A tryptophan, its broad indole ring presented from the side of a helix, was the most distinctive residue of the site addressed on this toxin from Thiomicrospira. A nanobody (VHH) directed at the site was varied through successive candidates, each derived from and compared with the best design so far, termed the parent sequence. All structures and binding outcomes described here came from computation, and none was measured.

Toxin sequence (possibly a single domain of the protein): MKIELSPKAQEDLSYIWDYTYHQWGTMQAETYVRNIWHAIESLKSSYNSSQSIDFVRAGYRKIQTGSHVIFFKQASDTITVIRILHQQMDISRHLSTDL

Starting nanobody sequence: DVQLVESGGGLVQAGGSLRLSCAASGFLSDGDIMYWGRQAPGKGREWVSFIFEGLGFTAYASSVKGRFTISRDNAKNTLYLQMNNLKPEDTALYYCAKNDFDESGGRFVSWGQGTQVTVSS

The predicted pose of the binder on its target:
């Protein structure tokens, strides 16, 4: 089982790091990004714990970690993380591109 | 105990390029987050770029995005920062760092001594 991040998910992580760093410093930013990584890694063994969002996008699923929601899909042996969005910016809001 | 040693700094004219290196004396795992920071004269430390090898992920401060590239050579146990299109405001002591743990499991950041980058106009 492989895990990869989309270009947009990489941008999301950069934003999360920058925001957290400016609010709470290096140690807190590292802790938060590492917690996101642990949540993503857990998908290799706990995929069934995730929630389907097929209504929004066929094959997409989500999990929450901290104040963020991780959106992903699986094809074959690969889990692709699509977005990592703040919990108040769910995929419906983000698709409107107003946020 | 991991030791980090930076090199590759120097004096360069604006618009020029430098490549910084950070040699690590211990093993670096895929779970390590490594980063470059800098400290300009009279200012506090600020982050520049980080790499999380376990996710194949890199990030950049907005002031350097598009100009700087972080990379890691696991075979050489070395972290790099390619700096292009340098500006006078990039002048700073550049250091690499990683998260580390003491014998009690407490977290701390291991720092290198730094390498000076000076960009003249």
């Amino acid at each position: 089982m492989k895990i990869e991040l989309s270009p947009k998910a990489q941008e999301d992580l950069s934003y999360i790091w920058d925001y957290t760093y400016h609010q709470w410093g290096t140690m807190q930013a590292e802790t938060y990004v590492r917690n996101i990584w642990h949540a993503i890694e857990s998908l290799k063994s706990s995929y069934n714990s995730s929630q389907s969002i097929d209504f929004v996008r066929a094959g997409y699923r989500k999990i929450q970690t901290g104040s963020h929601v991780i959106f992903f899909k699986q094809a074959s042996d690969t889990i692709t993380v699509i977005r990592i969005l703040h919990q108040q910016m769910d995929i419906s809001r983000h698709l409107s591109t107003d946020l | 105990d991991v030791q980090l040693v930076e090199s590759g700094g120097g004096l360069v004219q604006a618009g020029g390029s430098l490549r910084l290196s950070c040699a690590a004396s211990g093993f670096l795992s895929d779970g390590d987050i490594m980063y470059w920071g800098r400290q300009a004269p009279g200012k506090g430390r600020e982050w520049v770029s980080f790499i999380f090898e376990g996710l194949g992920f890199t990030a950049y401060a907005s002031s350097v995005k598009g100009r700087f590239t972080i990379s890691r050579d696991n075979a050489k146990n070395t972290l790099y920062l390619q700096m292009n299109n340098l500006k006078p405001e990039d002048t700073a002591l550049y250091y690499c760092a990683k998260n580390d743990f003491d014998e009690s499991g407490g977290r701390f950041v291991s720092w290198g001594q730094g390498t000076q980058v000076t960009v003249s106009s």

Residues were numbered sequentially along each chain, without an antibody scheme. The tryptophan, toxin W37, lay in helical structure along with M27, E30, V33 and R34, and a second helical stretch supplied Q10, L13, S14, W17 and Y21. All three CDRs and part of the nanobody framework contacted the site.

The first candidate carried G54A in CDR2, where the glycine grazed toxin W37 and E41. Predicted binding was essentially unchanged, and the mutation was not retained. The alanine rested against W37, and nanobody R107 gained a salt bridge to toxin E30, but these additions apparently counted for little.

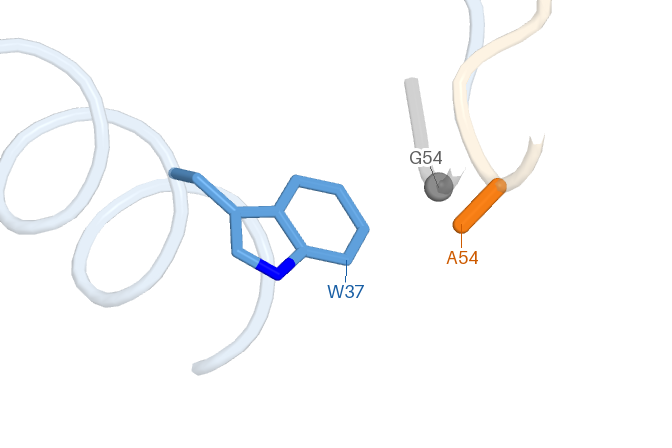
G54A beside toxin W37, with the old residue in gray, the new side chain in orange and the toxin residue in blue. The close-ups each come from a single predicted structure, whose polar contacts are dashed; the description keeps to bonds found in a majority of the models.

G54A was next paired with G31T in CDR1, where the glycine made a backbone hydrogen bond with toxin R34. The result was a predicted gain, and this candidate became the parent sequence. T31 kept the bond and also reached toxin W37. Nanobody F101 met R34, while framework contacts with toxin D18 and Y21 were lost. Since G54A alone had been neutral, the threonine probably supplied the benefit, alone or with A54, by covering more of the indole.

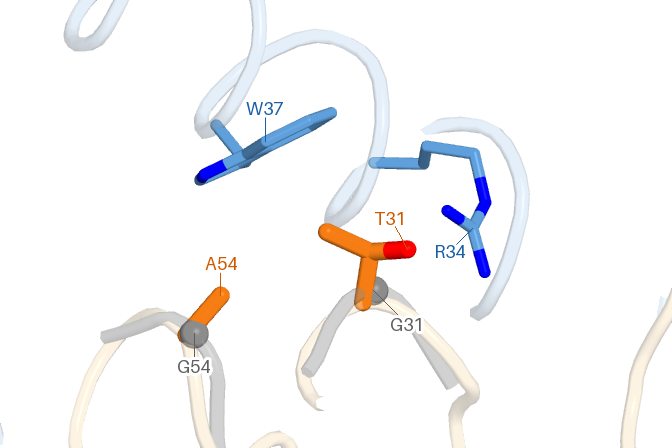
G31T and G54A with toxin R34 and W37.

In CDR3, N99S shortened an asparagine that lay against toxin E30 and hydrogen-bonded to it. This candidate was predicted to bind better and was carried forward. The serine preserved the bond to E30 and added a backbone hydrogen bond with toxin R34, which nanobody F52 now touched as well. A smaller polar residue may have let the helix settle closer.

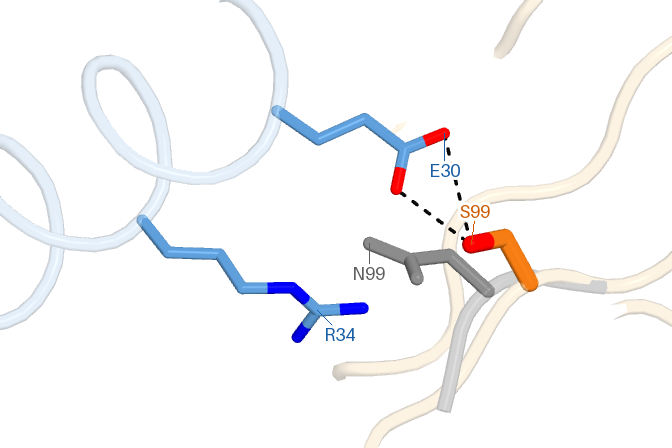
N99S with toxin E30 and R34.

Y35W, F52R and R107L were then introduced together. Y35 in CDR1 had brushed toxin W17, T26 and E30; F52 in CDR2 had covered toxin V33, R34 and W37; and R107 in CDR3 had leaned on toxin M27 and formed a salt bridge with E30. A large predicted loss left the parent sequence in place. The complex could not be modelled reliably, so lost aromatic packing and lost charge pairing remained only possible causes.

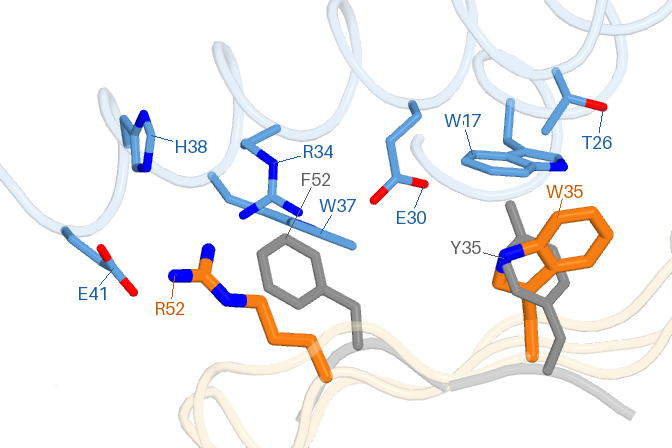
F52R and Y35W amid toxin residues including W17, E30, R34 and W37.

Another candidate combined T31D, at the threonine contacting toxin R34 and W37, with R107I, at the arginine contacting toxin M27 and E30. It was predicted to bind worse and was set aside. D31 reproduced the threonine's contacts, while I107 lay against toxin M27, E30, T31 and R34. This wider packing may not have repaid the missing salt bridge, although the aspartate could also have contributed.

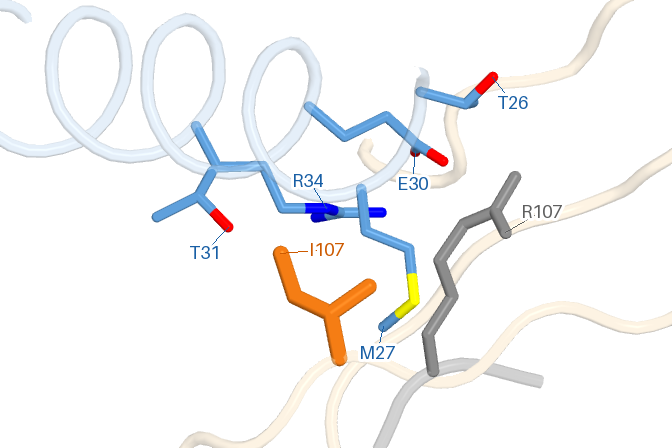
R107I with toxin T26, M27, E30, T31 and R34.

L55Y replaced a CDR2 leucine that rested on toxin W37. The mutation was predicted to be severely damaging and was discarded. The tyrosine still lay against W37, so the contacts did not explain the loss.

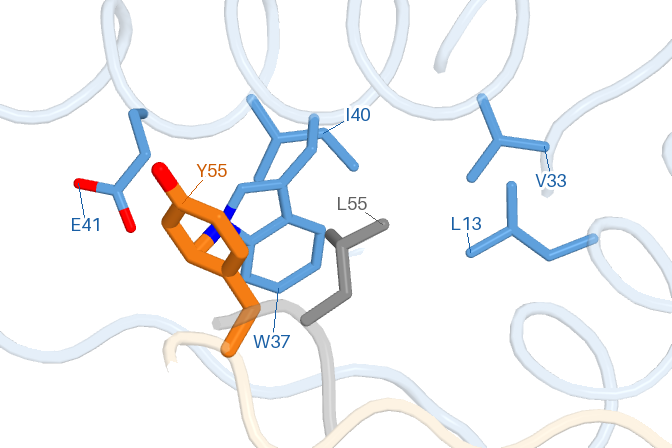
L55Y near toxin L13, V33, W37, I40 and E41.

At the adjacent position, A54M lengthened an alanine that also sat against toxin W37. A predicted loss followed, and alanine was kept. Methionine found no partner beyond W37. Given the similar results for glycine and alanine, the position seemed suited to small residues, perhaps because a long, flexible chain is costly to immobilize.

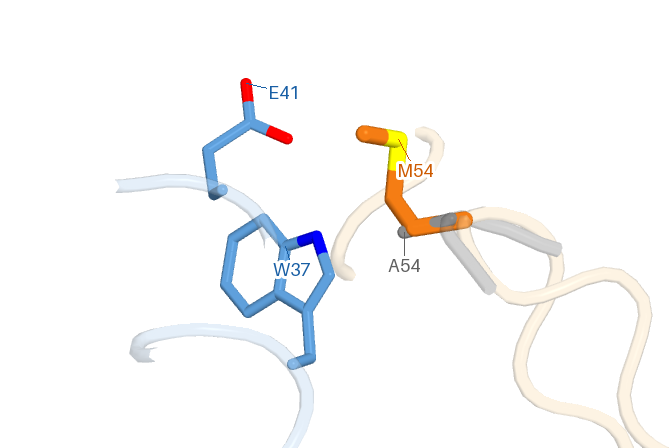
A54M with toxin W37 and E41.

F52E placed a carboxylate where the phenyl ring had spanned toxin V33, R34 and W37. The candidate was predicted to bind far worse and was dropped, with no dependable model of the complex. Although glutamate can pair with arginine, this patch probably required a nonpolar partner for the valine, the indole and the aliphatic stem of R34.

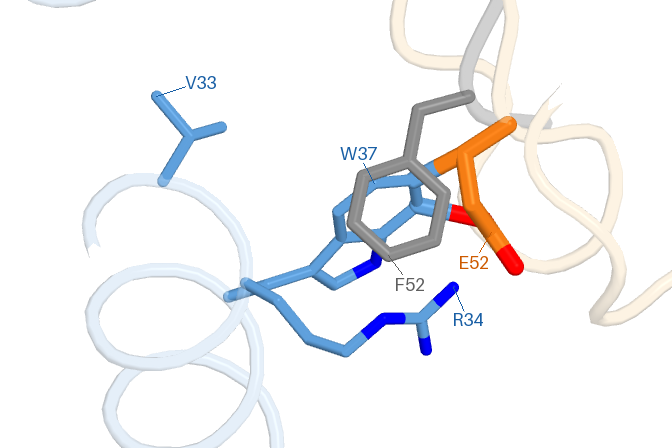
F52E with toxin V33, R34 and W37.

T31R, Y35E and G56Y were tested jointly. T31 had engaged toxin R34 and W37, Y35 had skimmed toxin W17, T26 and E30, and G56 in CDR2 had made a backbone hydrogen bond with toxin Q10. The combination was predicted to be damaging and was not adopted. R31 retained only the W37 contact, E35 brought negative charge close to E30, and Y56 had no stable partner. Repulsion and the lost hydrogen bonds were both plausible causes.

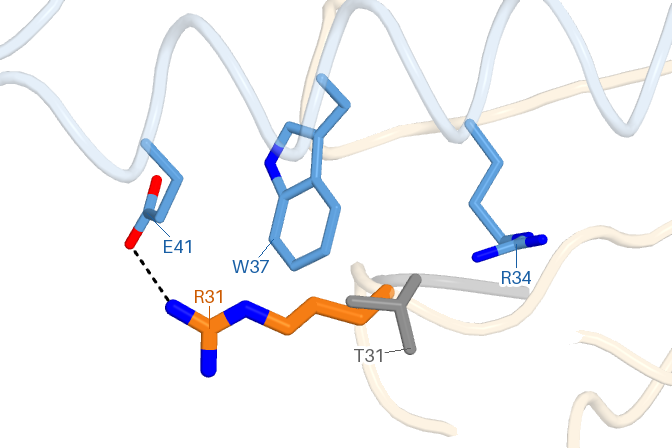
T31R with toxin R34, W37 and E41.

D100S removed a charge from CDR3, at a residue in marginal contact with toxin R34. It was predicted to be advantageous and entered the parent sequence. The serine remained just as peripheral, leaving the gain unexplained by contacts. An acidic residue near that arginine was evidently dispensable in the model.

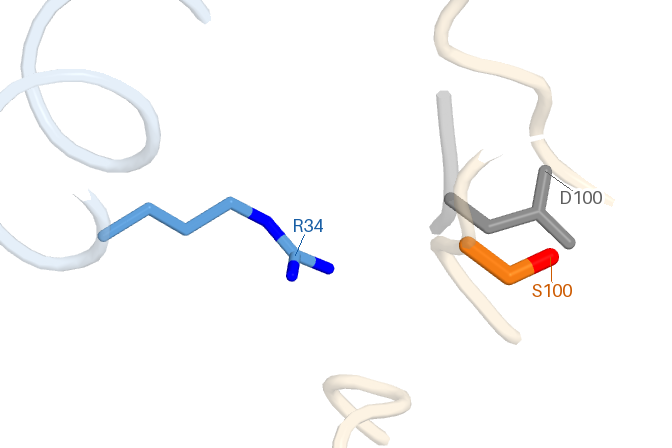
D100S beside toxin R34.

The next candidate carried F52D, L55R and S99R. In the parent model, F52 covered toxin V33, R34 and W37, L55 touched toxin L5, L13 and W37, and S99 hydrogen-bonded with toxin E30 and R34. The predicted loss was large, and the candidate was abandoned. No binding arrangement could be assigned with confidence. Placing charges against largely nonpolar surface was a likely cause, consistent with F52E, but the mutations were not separated.

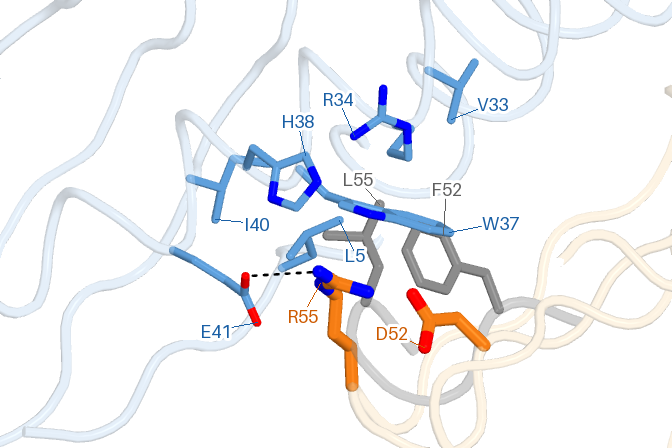
L55R and F52D among toxin residues including L5, V33, R34 and W37.

F50V exchanged a CDR2 ring lying on toxin W17 for a smaller branched side chain. It was predicted to be tolerated without clear benefit, so phenylalanine stayed. Valine still contacted W17, and nanobody F57 joined it there as nanobody Y35 withdrew. Such redistribution among neighbors may have offset the reduced size.

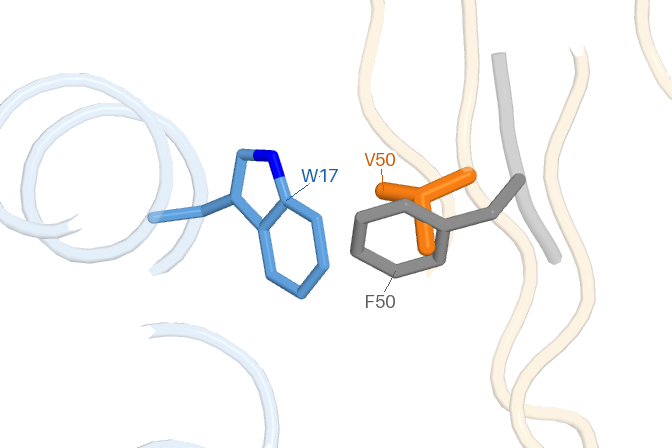
F50V beside toxin W17.

D30S and I33F in CDR1 were combined with F108S in CDR3. Of the original residues, only I33 had consistently touched the toxin, at E30 and R34. This candidate was predicted to bind better and became the parent sequence. F33 kept both contacts and added toxin V33, whereas S30 and S108 made no lasting contact. Some interactions lapsed, including the backbone bond between nanobody T31 and toxin R34. Fuller coverage of the helix by the ring was a reasonable explanation, though I33F was never tested alone.

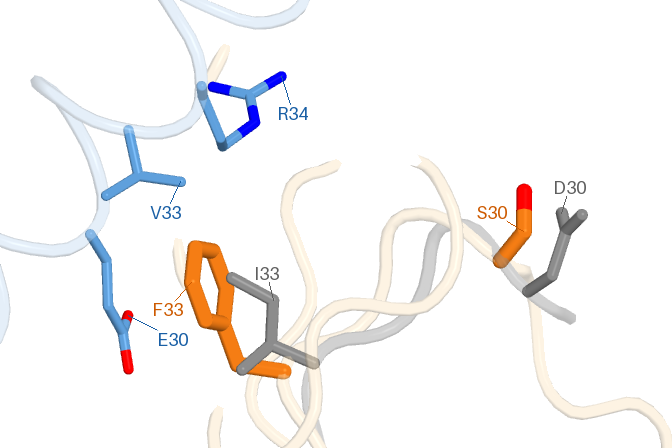
I33F and D30S, shown with toxin E30, V33 and R34.

F33Y, F50V and F57H then altered three phenylalanines. F33 had contacted toxin E30, V33 and R34, F50 had contacted toxin W17, and F57 in CDR2 had nestled among toxin L5, L13, S14 and V33. The set was predicted to be highly damaging and was rejected. Y33 hydrogen-bonded to the toxin backbone at E30 and R34, but Y33, H57 and the unchanged F52 all lacked contact with toxin V33. The new bonds apparently could not compensate for disrupted nonpolar packing.

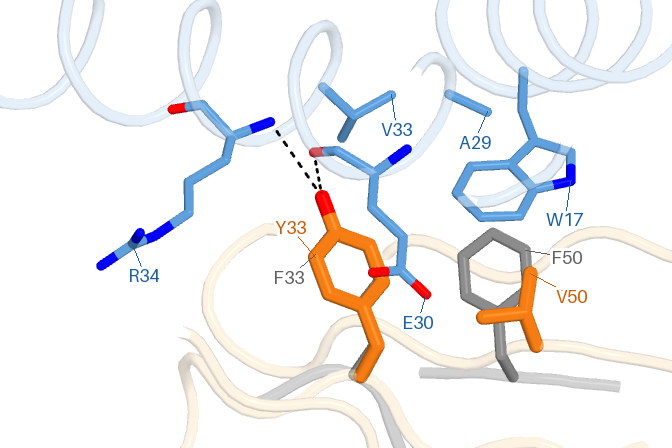
F33Y and F50V with toxin W17, A29, E30, V33 and R34.

L55W was paired with F101Y, changing the leucine on toxin W37 and a CDR3 phenylalanine on toxin E30 and R34. The pair gave a predicted loss and was not kept. W55 spread across toxin L5, L13, I36, W37 and I40, and Y101 added a hydrogen bond to E30. However, nanobody F52, G56 and F57 each lost an interaction, suggesting that the added bulk displaced its neighbors.

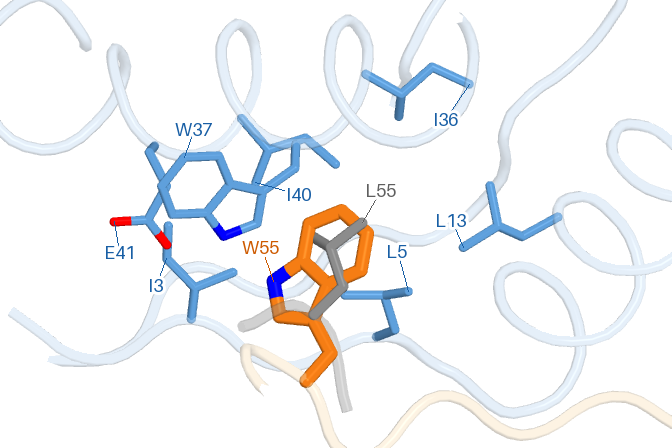
L55W among toxin residues including L5, L13, I36, W37 and I40.

F57D changed only the ring that contacted toxin L5, L13, S14 and V33. The candidate was predicted to bind much worse, and the parent sequence stood. Aspartate still touched L13 and hydrogen-bonded to S14, but it gave up L5 and V33, and nanobody G56 lost its bond to toxin Q10. A short, charged side chain was probably a poor match for this mostly hydrophobic patch.

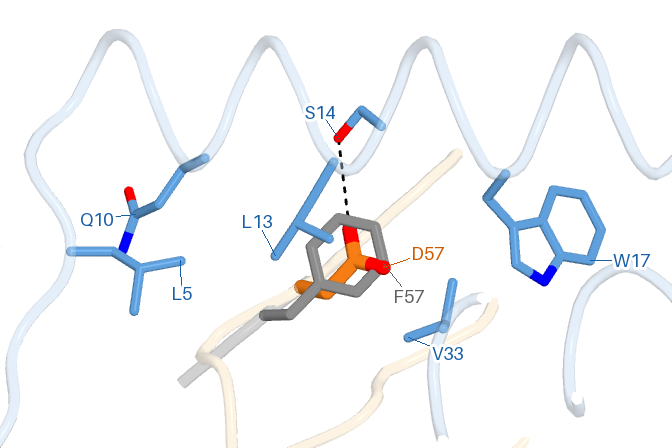
F57D with toxin L5, Q10, L13, S14, W17 and V33.

L28I in CDR1 and G106R in CDR3 altered residues with no persistent toxin contact. Both together were predicted to be neutral, and neither was carried forward. The replacements likewise stayed clear of the toxin, which probably accounted for the lack of effect.

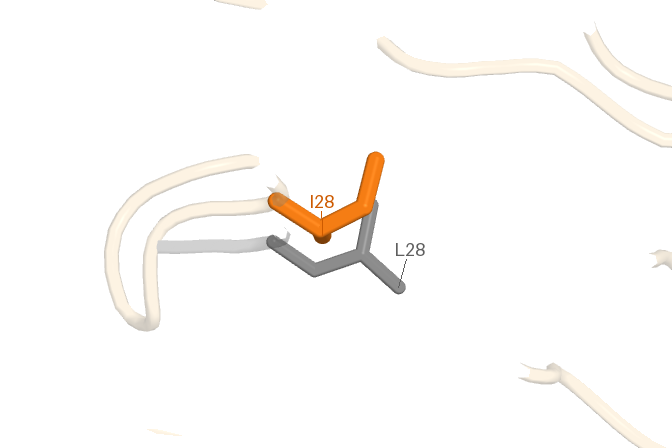
L28I, with no toxin residue near enough to be drawn.

F50H substituted an imidazole for the phenyl ring against toxin W17. It was predicted to be damaging and was left out. Histidine maintained the W17 contact, while nanobody F101 lost contact with toxin E30. Because valine had been tolerated in an earlier parent sequence, hydrophobicity seemed to matter more here than aromaticity.

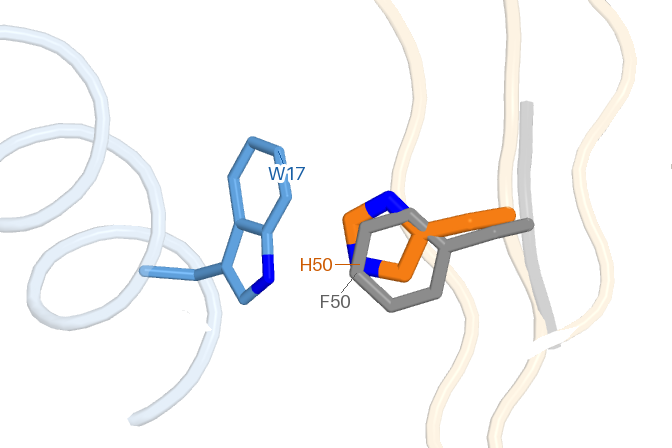
F50H beside toxin W17.

F33W enlarged the ring on toxin E30, V33 and R34, and the accompanying L55V shortened the leucine on toxin W37. A large predicted loss resulted, and the parent sequence was retained. V55 still reached W37. W33 exchanged toxin R34 for W17, and nanobody F52 lost toxin V33 and R34, as it had in the candidate containing F33Y. Larger rings at position 33 may have crowded F52, although both candidates carried other mutations.

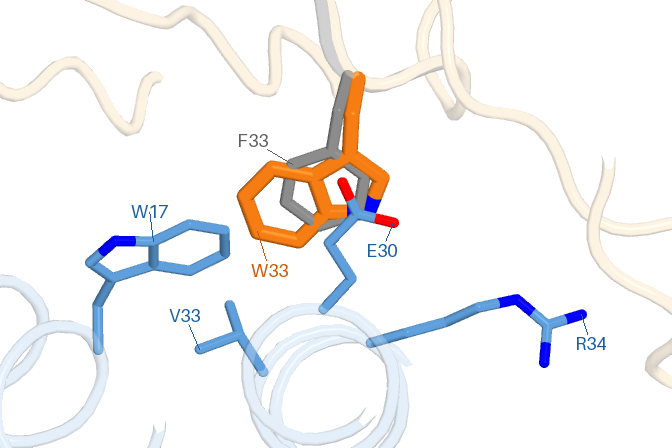
F33W with toxin W17, E30, V33 and R34.

The best design overall contained D30S, G31T, I33F, G54A, N99S, D100S and F108S. It was predicted to bind far better than the starting nanobody, and its interface was modelled with confidence.

Final nanobody sequence: DVQLVESGGGLVQAGGSLRLSCAASGFLSSTDFMYWGRQAPGKGREWVSFIFEALGFTAYASSVKGRFTISRDNAKNTLYLQMNNLKPEDTALYYCAKSSFDESGGRSVSWGQGTQVTVSS

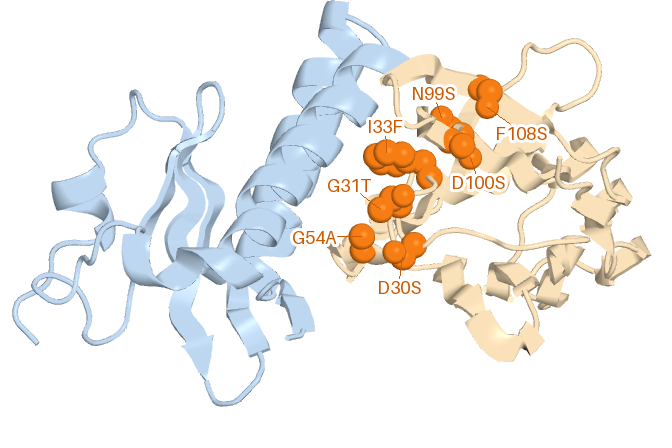
The final complex, with the toxin in pale blue, the nanobody in pale orange and side chains that differ from the start as orange spheres.

Taken together, the predictions favored a closely fitted hydrophobic surface. Nanobody F33 and F52 covered toxin V33 and R34, and nanobody F57 occupied the patch formed by toxin L5, L13, S14 and V33. Toxin W37 was best surrounded by nanobody T31, F52, L55 and a small residue at position 54. Toxin W17 was met by framework W47 and a nonpolar residue at nanobody position 50. Polar partners gathered around toxin E30, with hydrogen bonds from nanobody Y35 and the compact S99 and a salt bridge from R107, while F101 packed alongside. Serine was preferred to aspartate at nanobody position 100, and G56 provided a backbone bond to toxin Q10.

The clearest changes to avoid in the nanobody were acidic residues at positions 52 and 57, tyrosine at 55, methionine at 54 and histidine at 50. Combined mutations argued more tentatively against rings larger than phenylalanine at 33, negative charge near toxin E30 and removal of nanobody R107. Extra contacts or hydrogen bonds brought no predicted benefit in candidates where the packing of nanobody F52 or F57 was disturbed.